# Fitting a helical minibinder to a glycosyltransferase surface

A site that mixes nonpolar side chains with charged groups and exposed backbone poses a double problem: a binder must cover the greasy surface while leaving polar groups either paired or in water. Here that site spans helices, strands and loops of a glycosyltransferase family 4 protein from a Saprospiraceae bacterium.

Target sequence: MMLQRTIKSKKSKIALVANSSWNIYNFRLNIIDKLLKSGYEVIVLAPLDGYIRYKQLFPEVKHINLQHLARRSFNPFVDGLFLRELFQIYRQEKPDILLHYTIKPHIYGGLVARWLKITSIGCVTGLGYTFIKKRIYQLVEYPIV

Starting binder, 63 residues: MSEEEIEEIKKAYSKVTYSLSTILVEEMEKSKGLSPEEKEKALSKVFKAEIIVDELGLKLLAQ

Modelled complex:
Amino acid sequence: MMLQRTIKSKKSKIALVANSSWNIYNFRLNIIDKLLKSGYEVIVLAPLDGYIRYKQLFPEVKHINLQHLARRSFNPFVDGLFLRELFQIYRQEKPDILLHYTIKPHIYGGLVARWLKITSIGCVTGLGYTFIKKRIYQLVEYPIV
Amino acid sequence: MSEEEIEEIKKAYSKVTYSLSTILVEEMEKSKGLSPEEKEKALSKVFKAEIIVDELGLKLLAQ
């Protein structure tokens, strides 16, 4: 009985992690909407900024403020604080899938996710730019269209 | 670029990103029960495609 309750059709929790709430507001509304409509629980990890207003569209989404994400810093001490911050949040929230947007969430969030054995998907934006010039025609032809 | 052309680009971008989001969620559903590594493999192409389209949209709309 108890084992069946823990396995049976729990809402999977998806975490979107980004370096700004601006990224969430401008690019993630479609995926958030689709996830919610498909029965997923959605949480967002990003620094608080004026674009927190995506919450007006999706009030059920929990927003967790990222305090130690330095977007333009090369300071290893701050990045170490960010790594610890992600470790604490991922251990507490226990998402089933992490979607890492932007470079520092991808790198540091990916490391923490691997350590905690959480499914993690991310993308390297620098390679993405070069890749975009070459791969767009392939994407249009592939079954995405 | 005219306001009408910008709006057409925004509409096309929105349709493509909506389709990619749909495909990503479909792959998430198909990957339930797989190991973390297997889920990552199943989802990574579609996720990367979504990010590439985001970067293209930004470039087009900045003109």

Every verdict on binding comes from a prediction, and the structures too are computed rather than measured. Each round alters the reference, the best binder so far, and replacements are carried forward only if the variant ranks higher.

## Round 1: Tyr18→Ser and Leu24→Met

With Tyr18→Ser and Leu24→Met, both in helix 1, the binder ranks higher and becomes the reference. Tyr18 lies against the target's Asn30 and Lys34, hydrogen bonding to the latter, whereas serine only grazes them. Methionine keeps leucine's contact with target Ile31. Elsewhere, binder Leu43 and Leu58 gain target Ile97 and Trp22, respectively, while binder Tyr13 leaves target Phe27. Neither replacement can be credited alone.

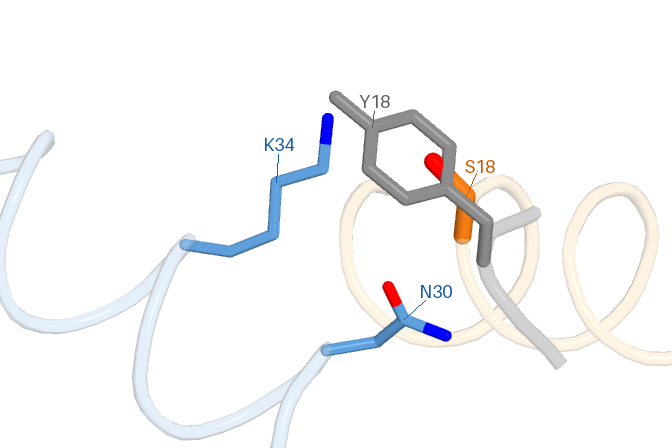
Tyr18→Ser beside target Asn30 and Lys34, with the old side chain gray, the new one orange and target residues blue. Each close-up shows one of several predicted models, with close polar atoms joined by dashes; the text follows the consensus of the predictions, so the two can differ.

## Round 2: Ser18→His and Phe47→Arg

Combining Ser18→His with Phe47→Arg ranks far lower, and no reliable binding arrangement emerges. Ser18 makes little contact, but Phe47, in helix 2, covers the target's Leu99, Tyr101, Ile121, Gly122 and Cys123. Putting a charge on this largely nonpolar strand surface is probably costly, although histidine may contribute.

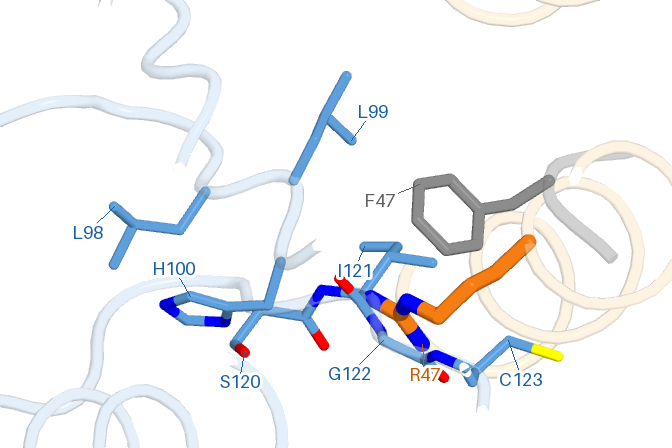
Phe47→Arg overlaid on the reference pose, near target Leu99, Ile121 and Cys123.

## Round 3: Met28→Ile

Met28→Ile is predicted to bind far more weakly. From helix 1, methionine reaches among the target's Ile14, Leu35, Tyr40, Ile97 and Leu99. The variant cannot be placed with confidence, suggesting that shorter, β-branched isoleucine fails to fill a space suited to a flexible chain.

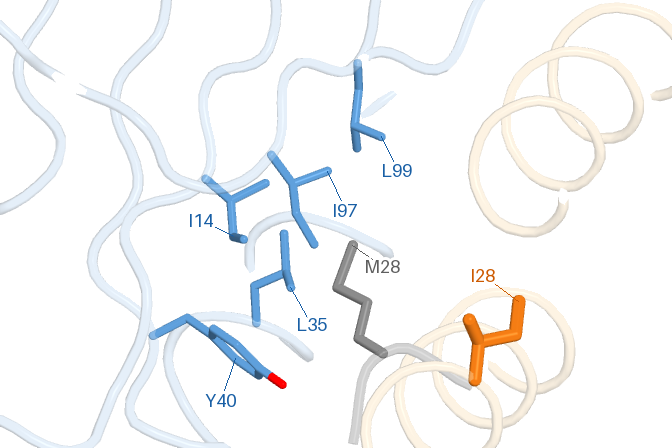
Met28→Ile superimposed on the reference pose, among target Ile14, Leu35, Tyr40, Ile97 and Leu99.

## Round 4: Met24→Leu and Phe47→Ile

The pair Met24→Leu and Phe47→Ile ranks lower. Binder position 24 touches target Ile31 either way. Ile47 retains the target's Leu99 and Ile121 but gives up Tyr101, Gly122 and Cys123, and binder Thr22 loses its hydrogen bond to target Lys34. Reduced coverage of the strands is a plausible cause, though the replacements are not separated.

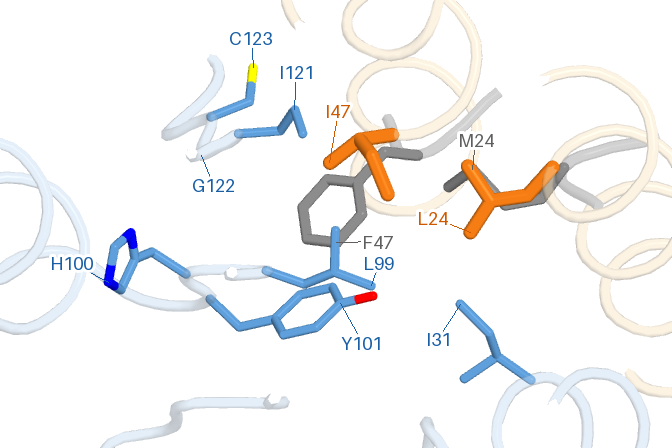
Phe47→Ile and Met24→Leu with target Ile31, Leu99, Tyr101, Ile121 and Cys123.

## Round 5: Glu29→Val and Ile51→Gln

Predicted binding weakens sharply with Glu29→Val and Ile51→Gln. In the reference, Glu29 of helix 1 hydrogen bonds to target Tyr40, and Ile51 of helix 2 rests against target Tyr101 and Thr125. Valine cannot make that bond, and glutamine makes a nonpolar contact polar. Either could explain why the modelled complex becomes uncertain.

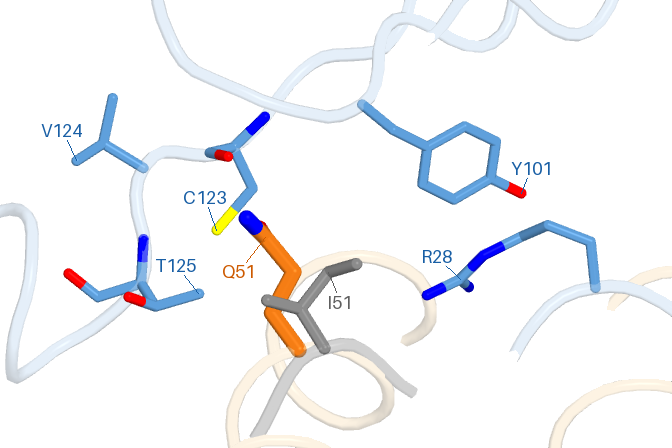
Ile51→Gln laid onto the reference pose, near target Arg28, Tyr101 and Thr125.

## Round 6: Val25→Gly

Val25→Gly ranks far below the reference. Valine sits against the target's Lys34 and Leu35, and without it no dependable pose is found. Glycine removes the packing side chain and tends to destabilize helices, so both the interface and helix 1 may suffer.

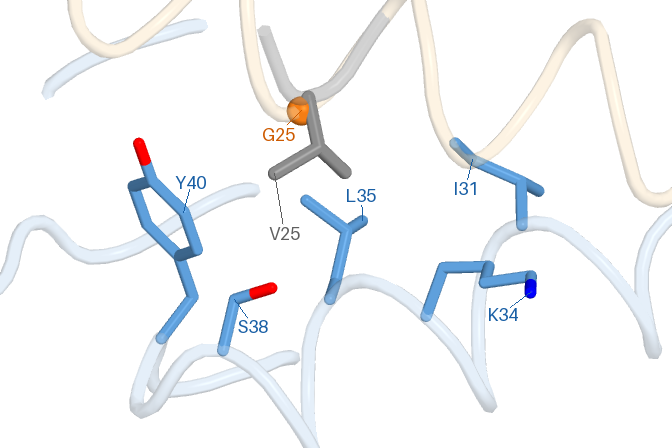
Val25→Gly overlaid on the reference pose, facing target Lys34 and Leu35.

## Round 7: Leu43→Trp

The Leu43→Trp variant is expected to bind much more weakly. Tryptophan keeps this helix 2 position's contacts with target Ile97 and Ile121 and adds Thr119. However, binder Met28 loses target Ile97 and Leu99, and binder Lys39 loses target Thr119. The large ring appears to gain surface at its neighbours' expense.

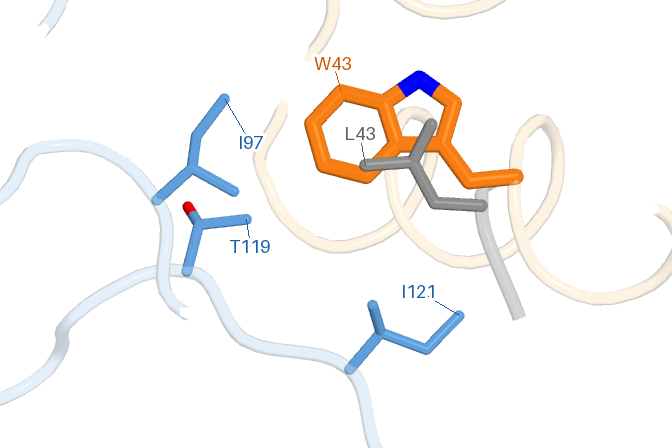
Leu43→Trp with target Ile97, Thr119 and Ile121.

## Round 8: Ser44→Ile

Ser44→Ile, in helix 2, ranks higher and is kept. Serine only brushes target Ile121, and isoleucine makes similarly faint contact with Ile121 and Gly122, so direct packing does not explain the gain. Hydrogen bonds rearrange elsewhere: binder Ser18 takes over from Thr22 at target Lys34, and binder Glu55 reaches the backbone of target Gly128.

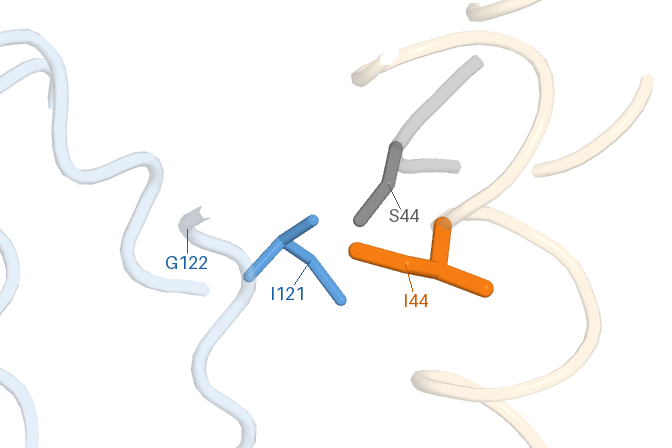
Ser44→Ile beside target Ile121 and Gly122.

## Round 9: Ser21→Thr

After Ser21→Thr, the design ranks far lower. Serine, in helix 1, nestles against the target's Asn30, Ile31 and Lys34 and hydrogen bonds to the Ile31 backbone. Threonine touches and bonds to Lys34 only, the binder shifts, and its Val25 leaves target Lys34 and Leu35. There seems to be no room for the extra methyl group.

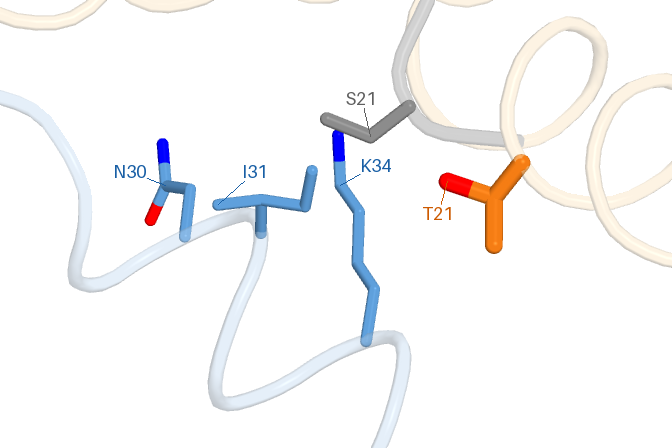
Ser21→Thr with target Asn30, Ile31 and Lys34.

## Round 10: Thr22→Trp and Pro36→Lys

Together, Thr22→Trp and Pro36→Lys give a design predicted to bind more tightly, which becomes the reference. Tryptophan, like threonine, leans on target Lys34 from helix 1. In helix 2, proline touches only target Thr119, while lysine extends along Lys117 and Ile118 too. Longer reach or a broader ring may outweigh losses such as the bond from binder Ser18 to target Lys34, but their shares are unknown.

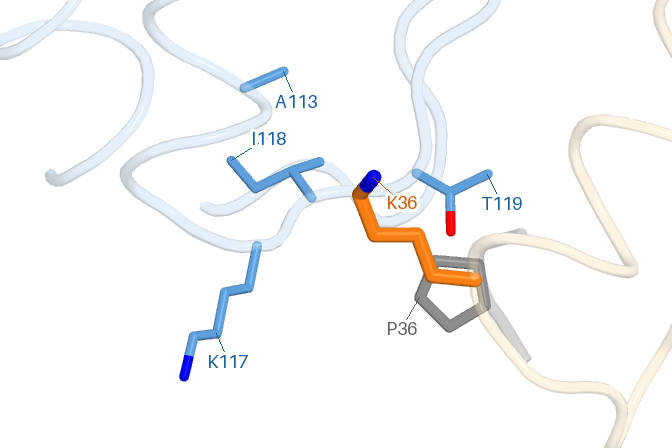
Pro36→Lys near target Ala113, Lys117, Ile118 and Thr119.

## Round 11: Lys39→Tyr and Glu50→Gln

Lys39→Tyr with Glu50→Gln, both in helix 2, ranks far lower and leaves the binder's placement unresolved. Lys39 lies against target Thr119, and Glu50 forms a salt bridge with target Arg28. Neutral glutamine forfeits that charge pairing, though a poorly fitting tyrosine could also be responsible.

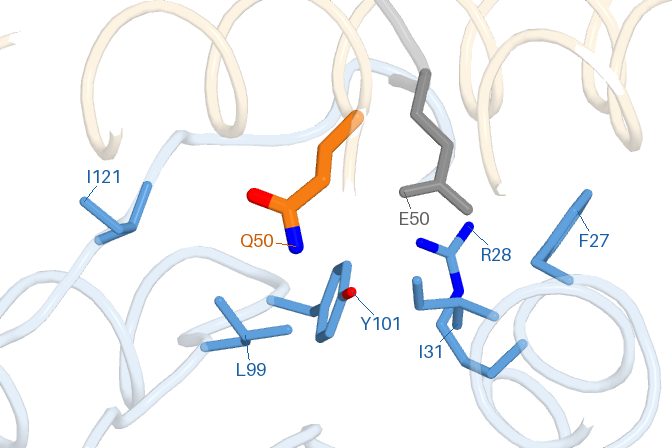
Glu50→Gln superimposed on the reference pose, near target Phe27, Arg28 and Tyr101.

## Round 12: Phe47→Asn

Phe47→Asn alone greatly weakens predicted binding, and no trustworthy complex results. A small polar amide presumably cannot replace the phenyl ring across the target's Leu99, Tyr101 and Ile121 through Cys123. This time the loss can be assigned to binder position 47.

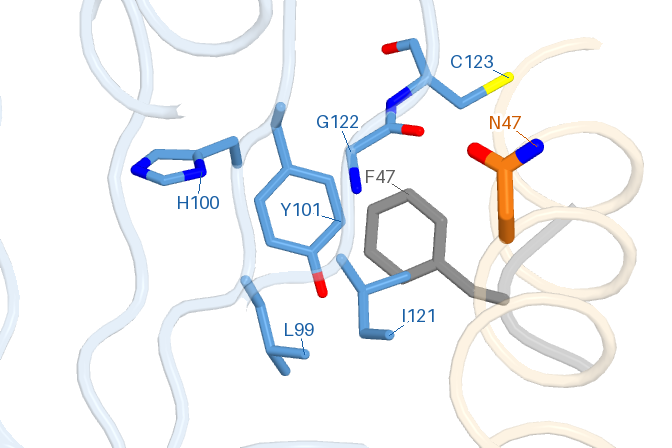
Phe47→Asn laid onto the reference pose, over target Leu99, Tyr101, Ile121 and Cys123.

## Round 13: Lys10→Val

Lys10→Val ranks far lower, with no convincing pose. This helix 1 lysine scarcely reaches target Glu141, so the contacts do not account for so large an effect. Lost long-range attraction or valine's poorer helix propensity might contribute.

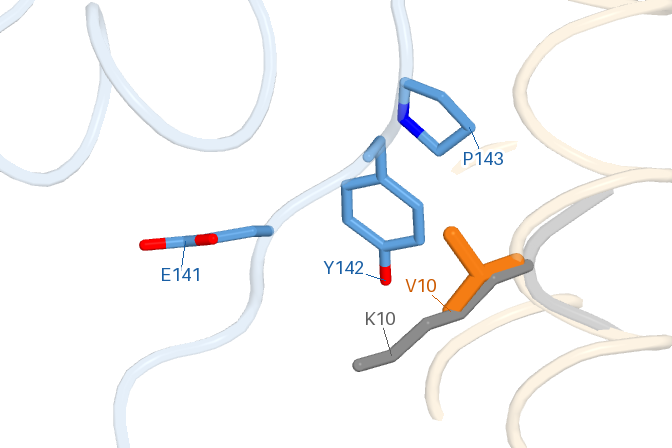
Lys10→Val overlaid on the reference pose, near target Glu141, Tyr142 and Pro143.

## Round 14: Phe47→Trp and Glu50→Ile

A binder carrying Phe47→Trp and Glu50→Ile is predicted to bind far more weakly, and its position is uncertain. Tryptophan stays aromatic but may be too large for phenylalanine's place on the target strands, while isoleucine cannot form the salt bridge to target Arg28. The two effects cannot be disentangled.

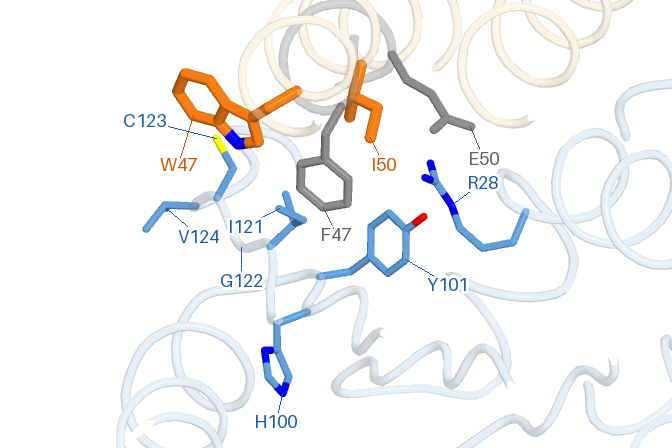
Phe47→Trp and Glu50→Ile superimposed on the reference pose, with target Arg28, Tyr101, Ile121 and Cys123.

## Round 15: Ser21→Glu and Glu29→Met

Ser21→Glu plus Glu29→Met ranks lower, and the binder docks differently. Glu21 trades serine's bond to the target Ile31 backbone for a salt bridge with target Arg28 and a hydrogen bond to Tyr101. Met29 touches target Ser12, Tyr40 and Ile97 instead of hydrogen bonding to Tyr40. These new contacts apparently fail to compensate for the lost arrangement.

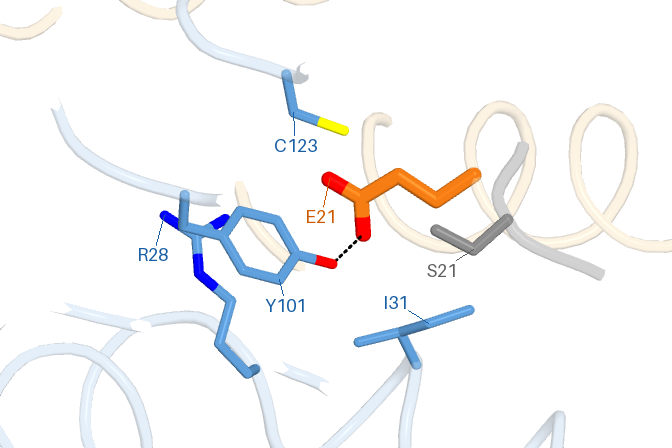
Ser21→Glu with the old binder laid onto the new pose, near target Arg28, Ile31, Tyr101 and Cys123.

## Round 16: Ser14→Glu and Leu43→Ile

Weaker binding is predicted for Ser14→Glu with Leu43→Ile. Ser14, in helix 1, makes a backbone hydrogen bond with target Asn30, which Glu14 merely skims. Ile43 keeps target Ile121 but loses Ile97, and binder Met28 leaves target Tyr40. Either replacement may be the cause.

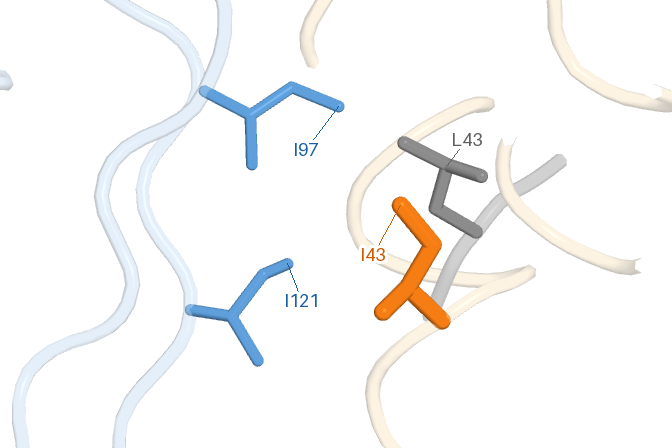
Leu43→Ile beside target Ile97 and Ile121.

## The resulting design

The best design is the reference from round 10, which ranks far higher than the start and has a confidently predicted interface. It carries Tyr18→Ser, Thr22→Trp, Leu24→Met, Pro36→Lys and Ser44→Ile.

Final sequence: MSEEEIEEIKKAYSKVTSSLSWIMVEEMEKSKGLSKEEKEKALIKVFKAEIIVDELGLKLLAQ

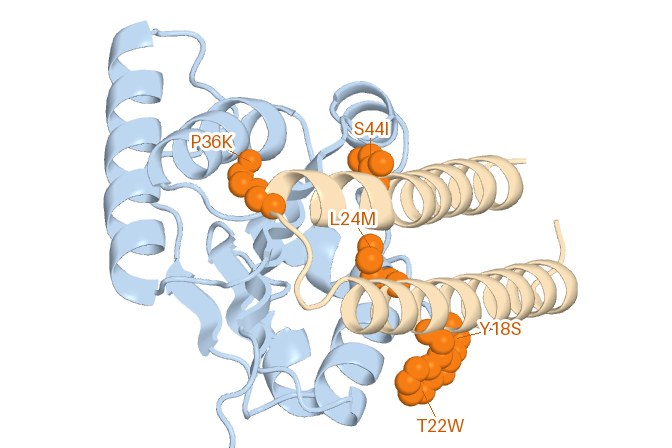
The final complex, with the target pale blue, the binder pale orange and side chains that differ from the start as orange spheres.

## What this target wants

The predictions favor a closely fitted nonpolar core on the binder: valine at 25 against the target helix, flexible methionine at 28 among the hydrophobic side chains, and leucine at 43 and phenylalanine at 47 over the strands. They also favor a small serine at 21, bonded to target backbone, and, for less clear reasons, lysine at 10 and isoleucine at 44.

Around this core, the preferred design pairs binder Glu50 and Asp54 with target Arg28, binder Glu29 with target Tyr40, and binder Lys36 with the target loop from Lys117 to Thr119. Support here is less direct, since these positions change only alongside others or, for Asp54, not at all.

The predictions argue against polar residues at binder position 47, glycine at 25, β-branching at 21 or 28, and a bulky ring at 43. They favor side chains that fit while preserving their neighbours' contacts.